A methionine on one of the target's helices lies amid the binding site, with a proline-rich loop, two phenylalanines and a few polar residues around it. The target is a polyketide cyclase from Betaproteobacteria, possibly one domain of the full protein, and the design is a 66-residue minibinder. Every structure and binding outcome here is a computed prediction, with no affinity measurement behind it.

Target sequence: MSDKKTTVHVTREIAAPATAVWSTVRDFAGITRFLPMFELVGQADNTIGSIRTLKQGDAVFRERLESLDDTARIQRYAIVEAPVPLKDYVGELAVRDLGNNRCTMSWSSTFIVVGAPEAEVVSMIEGLYNTGIDHLVKLHA

Starting binder: DEKIVKMVKKLVKEVGKEKGQEDPGEMMIYYLIGTEAAQKYAEENPNVTEEELEKTMKKKLRKYFQ

Computed backbone of the complex, before any changes:
């Protein structure tokens, strides 16, 4: 069994203040606002260790909030359980102020690919992150 | 395996078109889910034919598209 770590990183500029974008991104339960294909089941809050349960049809994703730094504008989370071909997934959402009502939104992760070609999983994850950032752009337009 | 991923991508596109849900970004979740499901099914059913696997996976994917 290979324990090779895979990294994905997507960064996009958003024409909106960092504080506004971060207010959406920081909210652990609010991920459905920029990934609207998911339904939030039950509740989650912004305390470390909080679990969010997301559903798409019969598929269930359980994710834990690992850290939330409002000063640096960085959130980290981990997949606890999900029907995807990867393990040890840790994701990171970061918003950096560019001034002049602009910011960058970075979405990155590390994980181990299980039983699937790495390049295909990377492409799938990159597409998901770009979809989420597209929705963030629309929300803050 | 590359054959499974190729089949899953084809099926997700087919079902997405059938359901009118062809947003490329949203389909990435279905690719991930379908890949995992197909791999598990093939592992649990080592004598499954490609035709049976494809038929079963298409049925499962239809449940994911709302």
């Amino acid at each position: 069994m290979s324990d090779k770590k895979t990294t994905v990183h997507v960064t996009r500029e958003i024409a909106a203040p960092a504080t506004a974008v971060w207010s959406t991104v920081r909210d652990f339960a609010g991920i459905t606002r920029f990934l609207p294909m998911f339904e939030l089941v039950g509740q989650a809050d912004n305390t470390i260790g909080s679990i969010r349960t997301l559903k798409q049809g019969d598929a269930v994703f359980r994710e834990r909030l690992e850290s939330l730094d409002d000063t640096a504008r960085i959130q980290r989370y981990a997949i606890v359980e999900a029907p995807v071909p990867l393990k040890d997934y840790v994701g990171e959402l970061a918003v950096r102020d560019l001034g002049n009502n602009r910011c960058t939104m970075s979405w990155s992760s590390t994980f181990i690919v299980v039983g699937a070609p790495e390049a295909e999983v990377v492409s799938m994850i990159e597409g998901l992150y770009n979809t989420g950032i597209d929705h963030l752009v629309k929300l803050h337009a | 395996d590359e054959k499974i991923v190729k089949m899953v991508k084809k099926l997700v596109k087919e079902v997405g078109k059938e359901k009118g849900q062809e947003d490329p970004g949203e389909m990435m979740i279905y690719y991930l889910i379908g890949t995992e499901a197909a791999q598990k099914y093939a592992e649990e059913n080592p004598n499954v034919t490609e035709e049976e696997l494809e038929k079963t996976m298409k049925k499962k994917l239809r449940k994911y598209f709302q």

The binder meets the target mainly through its second helix, with further contacts from the first and third. Each variant is built on and compared with the working design, the best one so far. Mutations are always in the binder.

## Variant 1: positions 1 and 36

Q: What happens when N-terminal Asp1 becomes Phe and Glu36, in helix 2, becomes Ile?

A: Computed binding goes down sharply, and the complex cannot be modelled reliably. Asp1 had a backbone hydrogen bond to target Gly115, while Glu36 lay against the target's Pro83, Val84 and Pro85. Both mutations replace an acid with a hydrophobic group, and either could be responsible. The starting binder remains the working design.

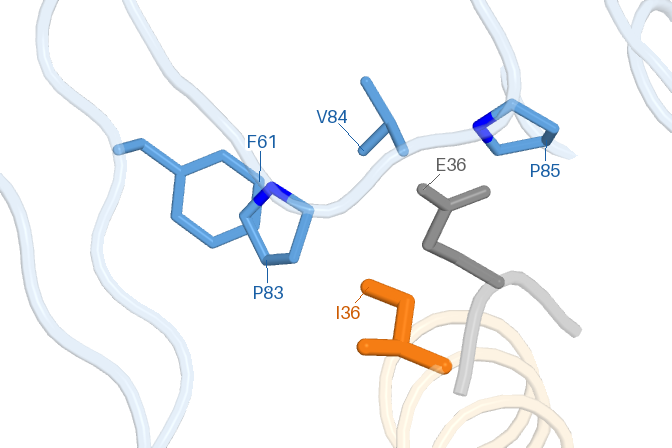
Glu36 to Ile beside target Phe61, Pro83, Val84 and Pro85, with the old side chain gray, the new one orange and target residues blue. In every panel, a dashed line is a polar contact in that particular model; the text counts only contacts that most of the models share.

## Variant 2: positions 33 and 66

Q: How does the binder respond to Ile33 to Phe in helix 2, with Gln66 to Ser at the C-terminus?

A: The predicted effect is strongly negative, leaving no trustworthy bound structure. Ile33 rested on target Ala59 and Phe61, whereas Gln66 made no lasting contact. A ring too bulky for position 33 is a plausible cause, though the pairing leaves this unproven. Neither mutation is kept.

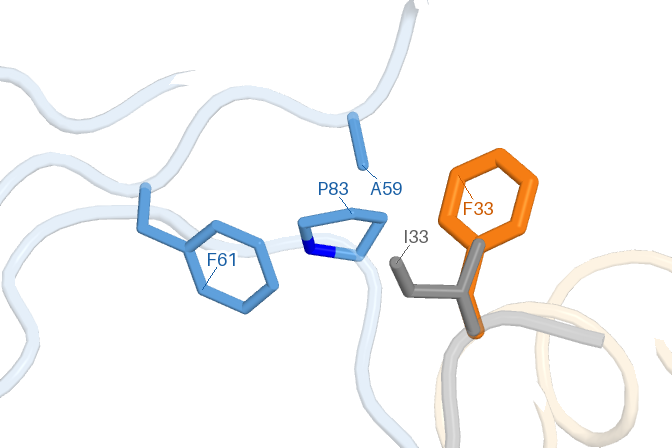
Ile33 to Phe near target Ala59, Phe61 and Pro83.

## Variant 3: position 28

Q: What does Met28 to Phe do in helix 2?

A: Predicted affinity increases. Met28 touched target Met124 and Gly127, and Phe keeps both while reaching Leu128. Glycine has no side chain, so it leaves a shallow space on the target helix that a flat ring probably fills well. Elsewhere, binder Glu26 gains a hydrogen bond to target Gln56. Phe28 joins the working design.

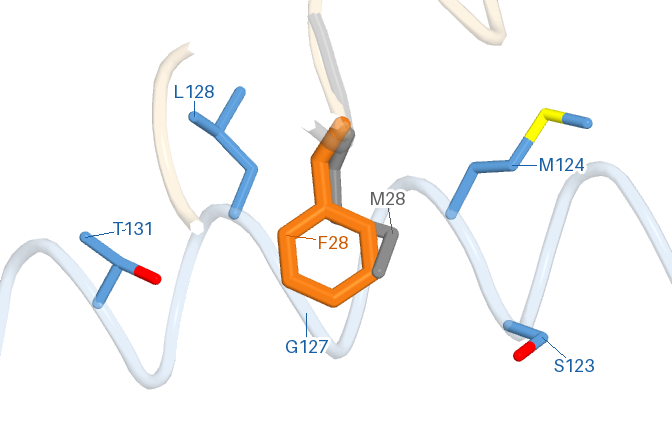
Met28 to Phe against target Met124, Gly127 and Leu128.

## Variant 4: position 39

Q: Further along helix 2, what follows from Gln39 to Gly?

A: The modelled interface improves greatly. Gln39 touched target Gly115 and hydrogen-bonded to its backbone, while Gly39 has no persistent partner. Binder Tyr64 picks up target Ala59, and the Glu26 bond to Gln56 disappears. These contacts do not explain so large a gain; perhaps removing the side chain lets the helix settle more comfortably. Gly39 is carried forward.

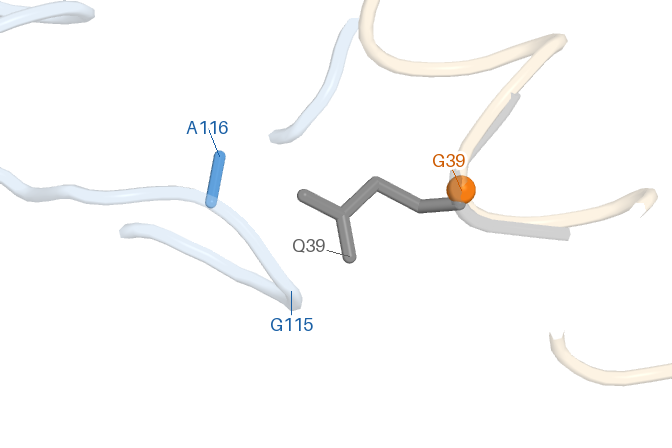
Gln39 to Gly beside target Gly115 and Ala116.

## Variant 5: position 29

Q: How does Ile29 to Phe fare in helix 2?

A: Computed binding goes down. Both side chains contact target Phe38, Gln56 and Phe61, so the ring finds no new partner, and neighboring binder Ile33 loses touch with target Ala59. The extra bulk may nudge the helix out of place. Ile29 stays.

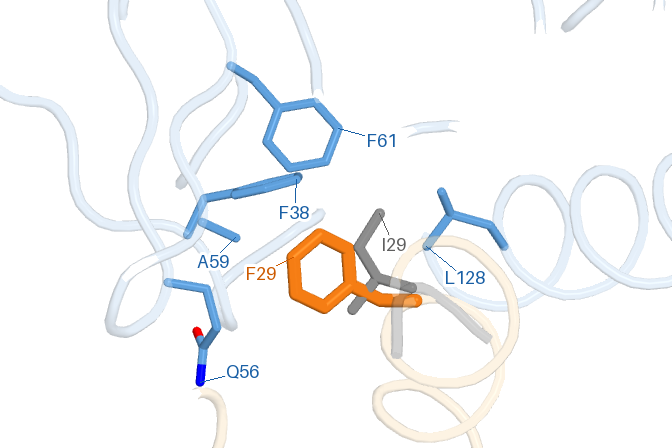
Ile29 to Phe among target Phe38, Gln56 and Phe61.

## Variant 6: positions 9 and 25

Q: What comes of combining Lys9 to Arg in helix 1 with Gly25 to Leu in helix 2?

A: The pair is predicted to impair binding severely, and the binder's placement becomes uncertain. Lys9 formed a salt bridge with target Glu120, and Gly25 just brushed target Met37 and Thr131. Arg preserves the charge, so crowding by Leu is the likelier explanation, but neither is tested alone. Both are dropped.

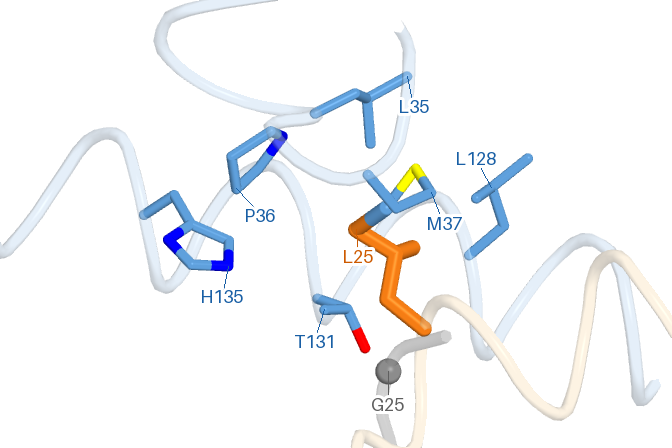
Gly25 to Leu near target Met37, Leu128 and Thr131.

## Variant 7: position 32

Q: What is the result of Leu32 to Phe, in the middle of helix 2?

A: Predicted affinity decreases steeply, with no dependable model of the complex. Leu32 nestled between Val84 and Pro85 of a target loop and Met124 and Ile125 of a target helix. That hydrophobic recess seems to fit a branched aliphatic side chain better than a larger, rigid ring. Leu32 is retained.

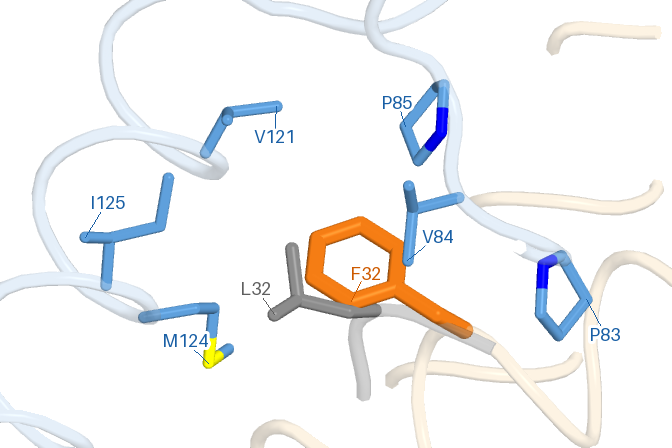
Leu32 to Phe amid target Val84, Pro85, Met124 and Ile125.

## Variant 8: positions 33 and 66

Q: What about Ile33 to Val together with Gln66 to Asn?

A: Computed binding goes up. Val33 keeps target Phe61 and exchanges Ala59 for Pro83, while Asn66 grazes target Gln56 and Gly57, where Gln66 had no regular contact. Backbone hydrogen bonds appear from binder Gly25 to target Thr131 and from binder Tyr64 to target Gly57, and binder Lys63 meets target Asp58. The shorter side chains may allow closer seating, though the credit cannot be divided. Both enter the working design.

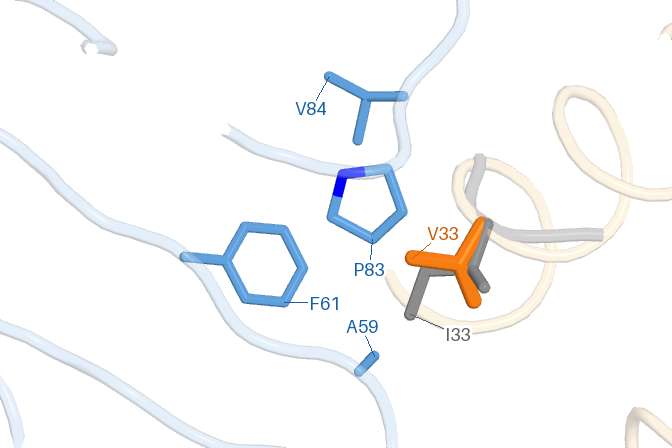
Ile33 to Val near target Ala59, Phe61 and Pro83.

## Variant 9: position 31

Q: How does Tyr31 to Met in helix 2 affect the design?

A: The predicted effect is negative. Either residue touches target Met124, but with Met31, binder Val5 loses its own contact with Met124, and the backbone bonds from Gly25 and Lys63 to the target lapse. The broad tyrosine ring may hold this region in shape better than a flexible chain can. Tyr31 remains.

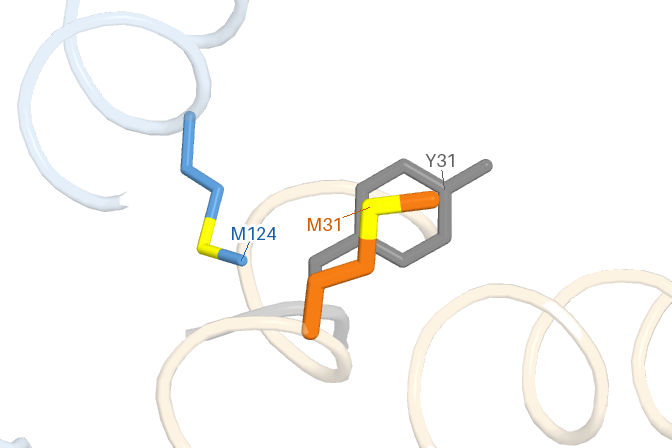
Tyr31 to Met beside target Met124.

## Variant 10: position 63

Q: In helix 3, what does Lys63 to Tyr bring?

A: The modelled interface deteriorates markedly. Lys63 lay against target Asp58 and shared a backbone-to-backbone hydrogen bond with it. Tyr still touches Asp58 and makes a different hydrogen bond to it, but binder Tyr64 loses its backbone bond to target Gly57. Disturbed backbone pairing and the loss of a positive charge beside an acid could both contribute. The working design keeps Lys63.

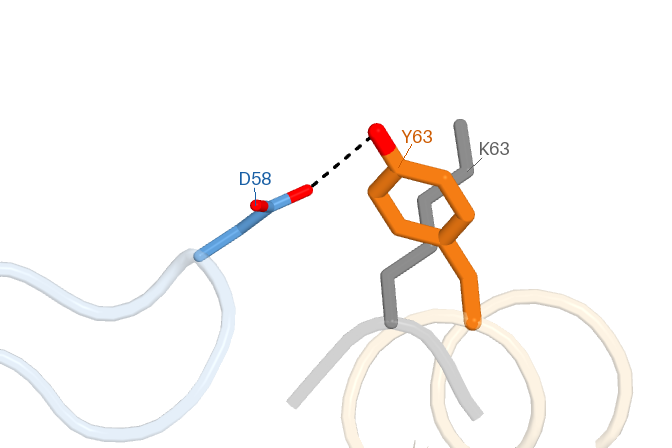
Lys63 to Tyr next to target Asp58.

## Variant 11: positions 1 and 29

Q: What happens with Asp1 to Met plus Ile29 to Thr?

A: Predicted affinity is essentially unchanged. Asp1 only skimmed target Pro117, whereas Met1 rests on Ala116 and Pro117, although binder Glu2 loses Pro117. Thr29 keeps target Phe38 and Phe61, gives up Leu128 and hydrogen-bonds to Gln56. Gains and losses appear to cancel, and neither mutation is adopted.

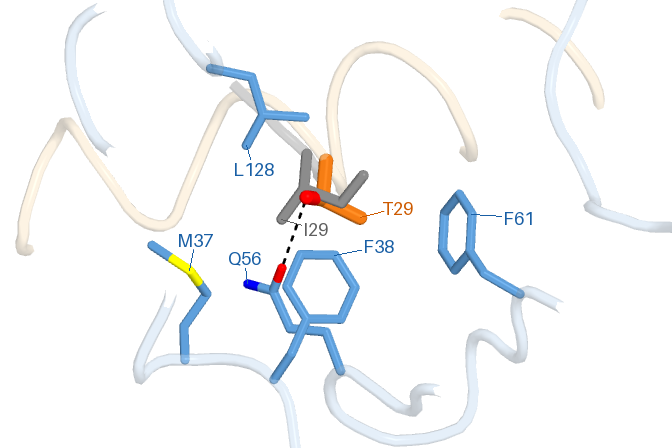
Ile29 to Thr among target Phe38, Gln56, Phe61 and Leu128.

## Variant 12: positions 29 and 35

Q: And if Ile29 to Thr is paired with Thr35 to Leu, also in helix 2?

A: Computed binding stays about level. Thr29 again trades target Leu128 for a hydrogen bond to Gln56. Thr35 had glancing contacts with target Pro85, Ala116 and Met124; Leu35 is similarly loose against Pro85, Gly115, Ala116, Glu120 and Val121. Such light touches probably bury little surface. The working design stands.

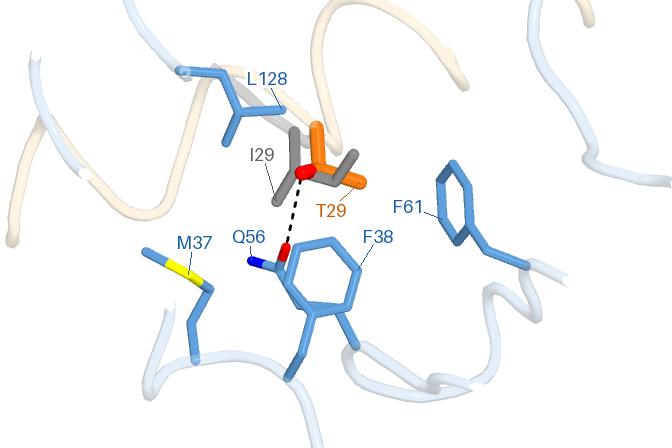
Ile29 to Thr, from the variant with Leu35, near target Phe38, Gln56 and Phe61.

## Variant 13: positions 31 and 36

Q: What do Tyr31 to Leu and Glu36 to Gln do together?

A: They are predicted to impair binding. Leu31 still meets target Met124, and Gln36, now uncharged, still lies along target Pro83, Val84 and Pro85. The Val5, Gly25 and Lys63 contacts lost with Met31 are lost again. This points toward the missing ring, without ruling out a cost from Gln36. Both mutations are set aside.

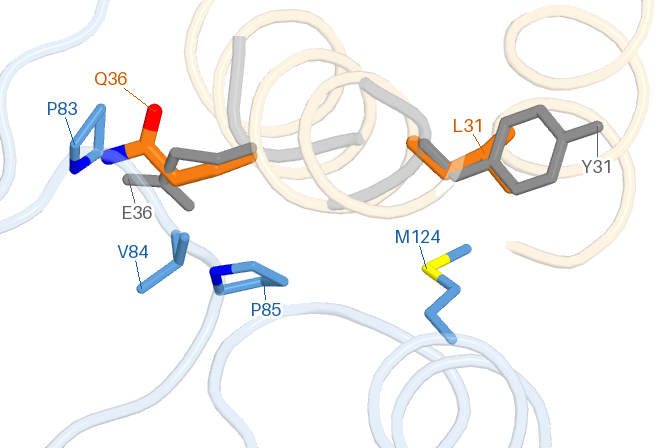
Glu36 to Gln and Tyr31 to Leu with target Pro83, Val84, Pro85 and Met124.

## Variant 14: positions 36 and 64

Q: What is the effect of Glu36 to Tyr alongside Tyr64 to Leu in helix 3?

A: The modelled interface deteriorates. Tyr36 touches the same target loop residues as Glu36. Tyr64 made backbone hydrogen bonds with target Gln56 and Gly57 and leaned on Asp58 and Ala59, but Leu64 retains only Ala59. That weakened grip is a plausible cause, though Tyr36 may share the blame. Neither is carried forward.

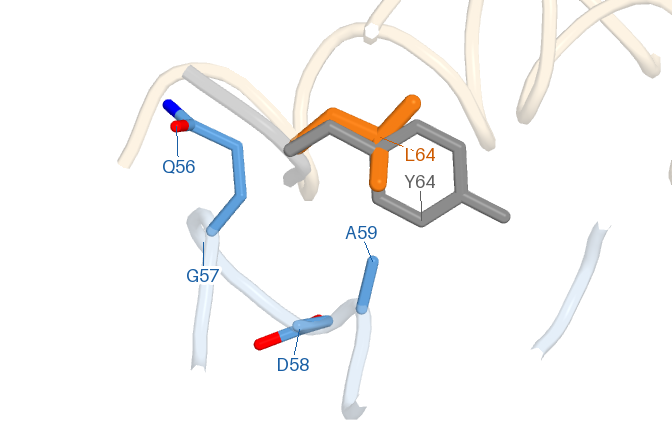
Tyr64 to Leu beside target Gln56, Gly57, Asp58 and Ala59.

## Variant 15: position 29

Q: What does Ile29 to Thr do by itself?

A: The predicted effect is neutral. Thr29 holds target Phe38 and Phe61, releases Leu128 and bonds to Gln56, while binder Val33 loses Phe61. Threonine is beta-branched like isoleucine, and its hydroxyl may make up for the lost hydrophobic contact. With no net gain, Ile29 stays.

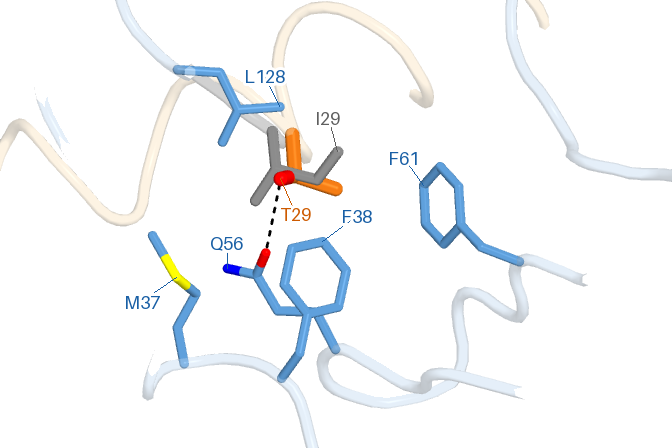
Ile29 to Thr alone, with target Phe38, Gln56, Phe61 and Leu128.

## Variant 16: positions 32 and 66

Q: How do Leu32 to Ala and Asn66 to Phe work out?

A: Computed binding goes down drastically, and no credible binding arrangement emerges. Leu32 contacted target Pro85, Met124 and Ile125, while Asn66 was only at the fringe of Gln56 and Gly57. Ala would probably leave the hydrophobic recess unfilled, although Phe66 could also interfere. Both are discarded.

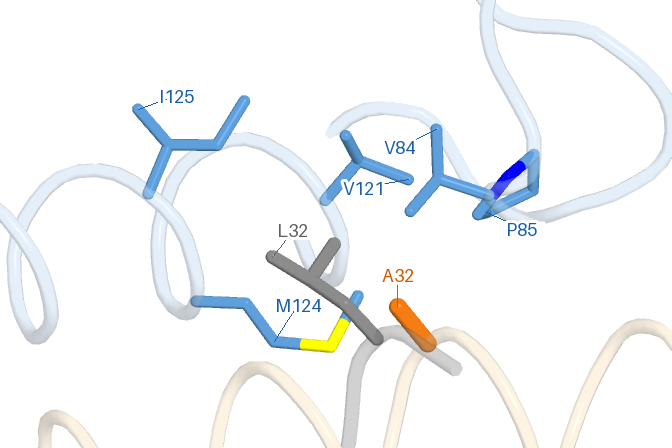
Leu32 to Ala amid target Pro85, Met124 and Ile125.

## Variant 17: position 28

Q: What follows from Phe28 to Leu?

A: Predicted affinity decreases substantially. Phe28 spanned target Met124, Gly127 and Leu128, but Leu reaches only Gly127. Binder Val5 also loses target Met124, and Val33 loses Phe61. As Phe also outperformed Met here, a broad, flat surface seems to matter beyond hydrophobicity alone. Phe28 is kept.

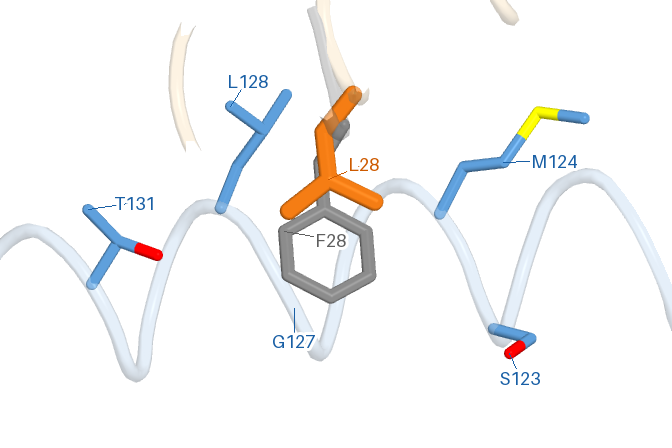
Phe28 to Leu against target Met124, Gly127 and Leu128.

## The resulting design

The best design is variant 8, carrying Met28 to Phe, Ile33 to Val, Gln39 to Gly and Gln66 to Asn. Its interface is modelled with confidence, and its predicted binding is far better than that of the starting binder.

Final binder: DEKIVKMVKKLVKEVGKEKGQEDPGEMFIYYLVGTEAAGKYAEENPNVTEEELEKTMKKKLRKYFN

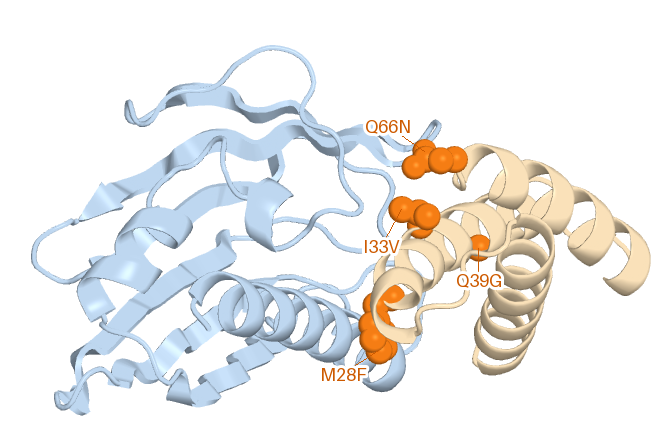
The whole final complex, with the target pale blue, the binder pale orange and side chains that differ from the start as orange spheres.

## What this target wants

The predictions favor a closely fitted hydrophobic face on binder helix 2. Around target Met124, that means Phe at binder position 28, Tyr at 31 and Leu at 32. Facing target Phe38 and Phe61, they favor compact beta-branched residues: Ile or Thr at 29, and Val at 33, which gained in combination with Asn66. Position 39 does much better as Gly than as Gln.

At the edges, the favored design keeps binder Lys9 paired with target Glu120, Gly25 close to Thr131, and Glu36 along Pro83 to Pro85, although none of these was mutated alone. Binder Lys63 and Tyr64 hold the target turn from Gln56 to Ala59.

The predictions argue against Phe at 29 or 32, Leu at 28, Met at 31 and Tyr at 63. Less certainly, since the evidence comes from paired mutations, they discourage bulk at 25 or 33, Ala at 32 and Leu at 31 or 64. On this surface, they favor matching each side chain's size and shape to its space over simply adding hydrophobic bulk.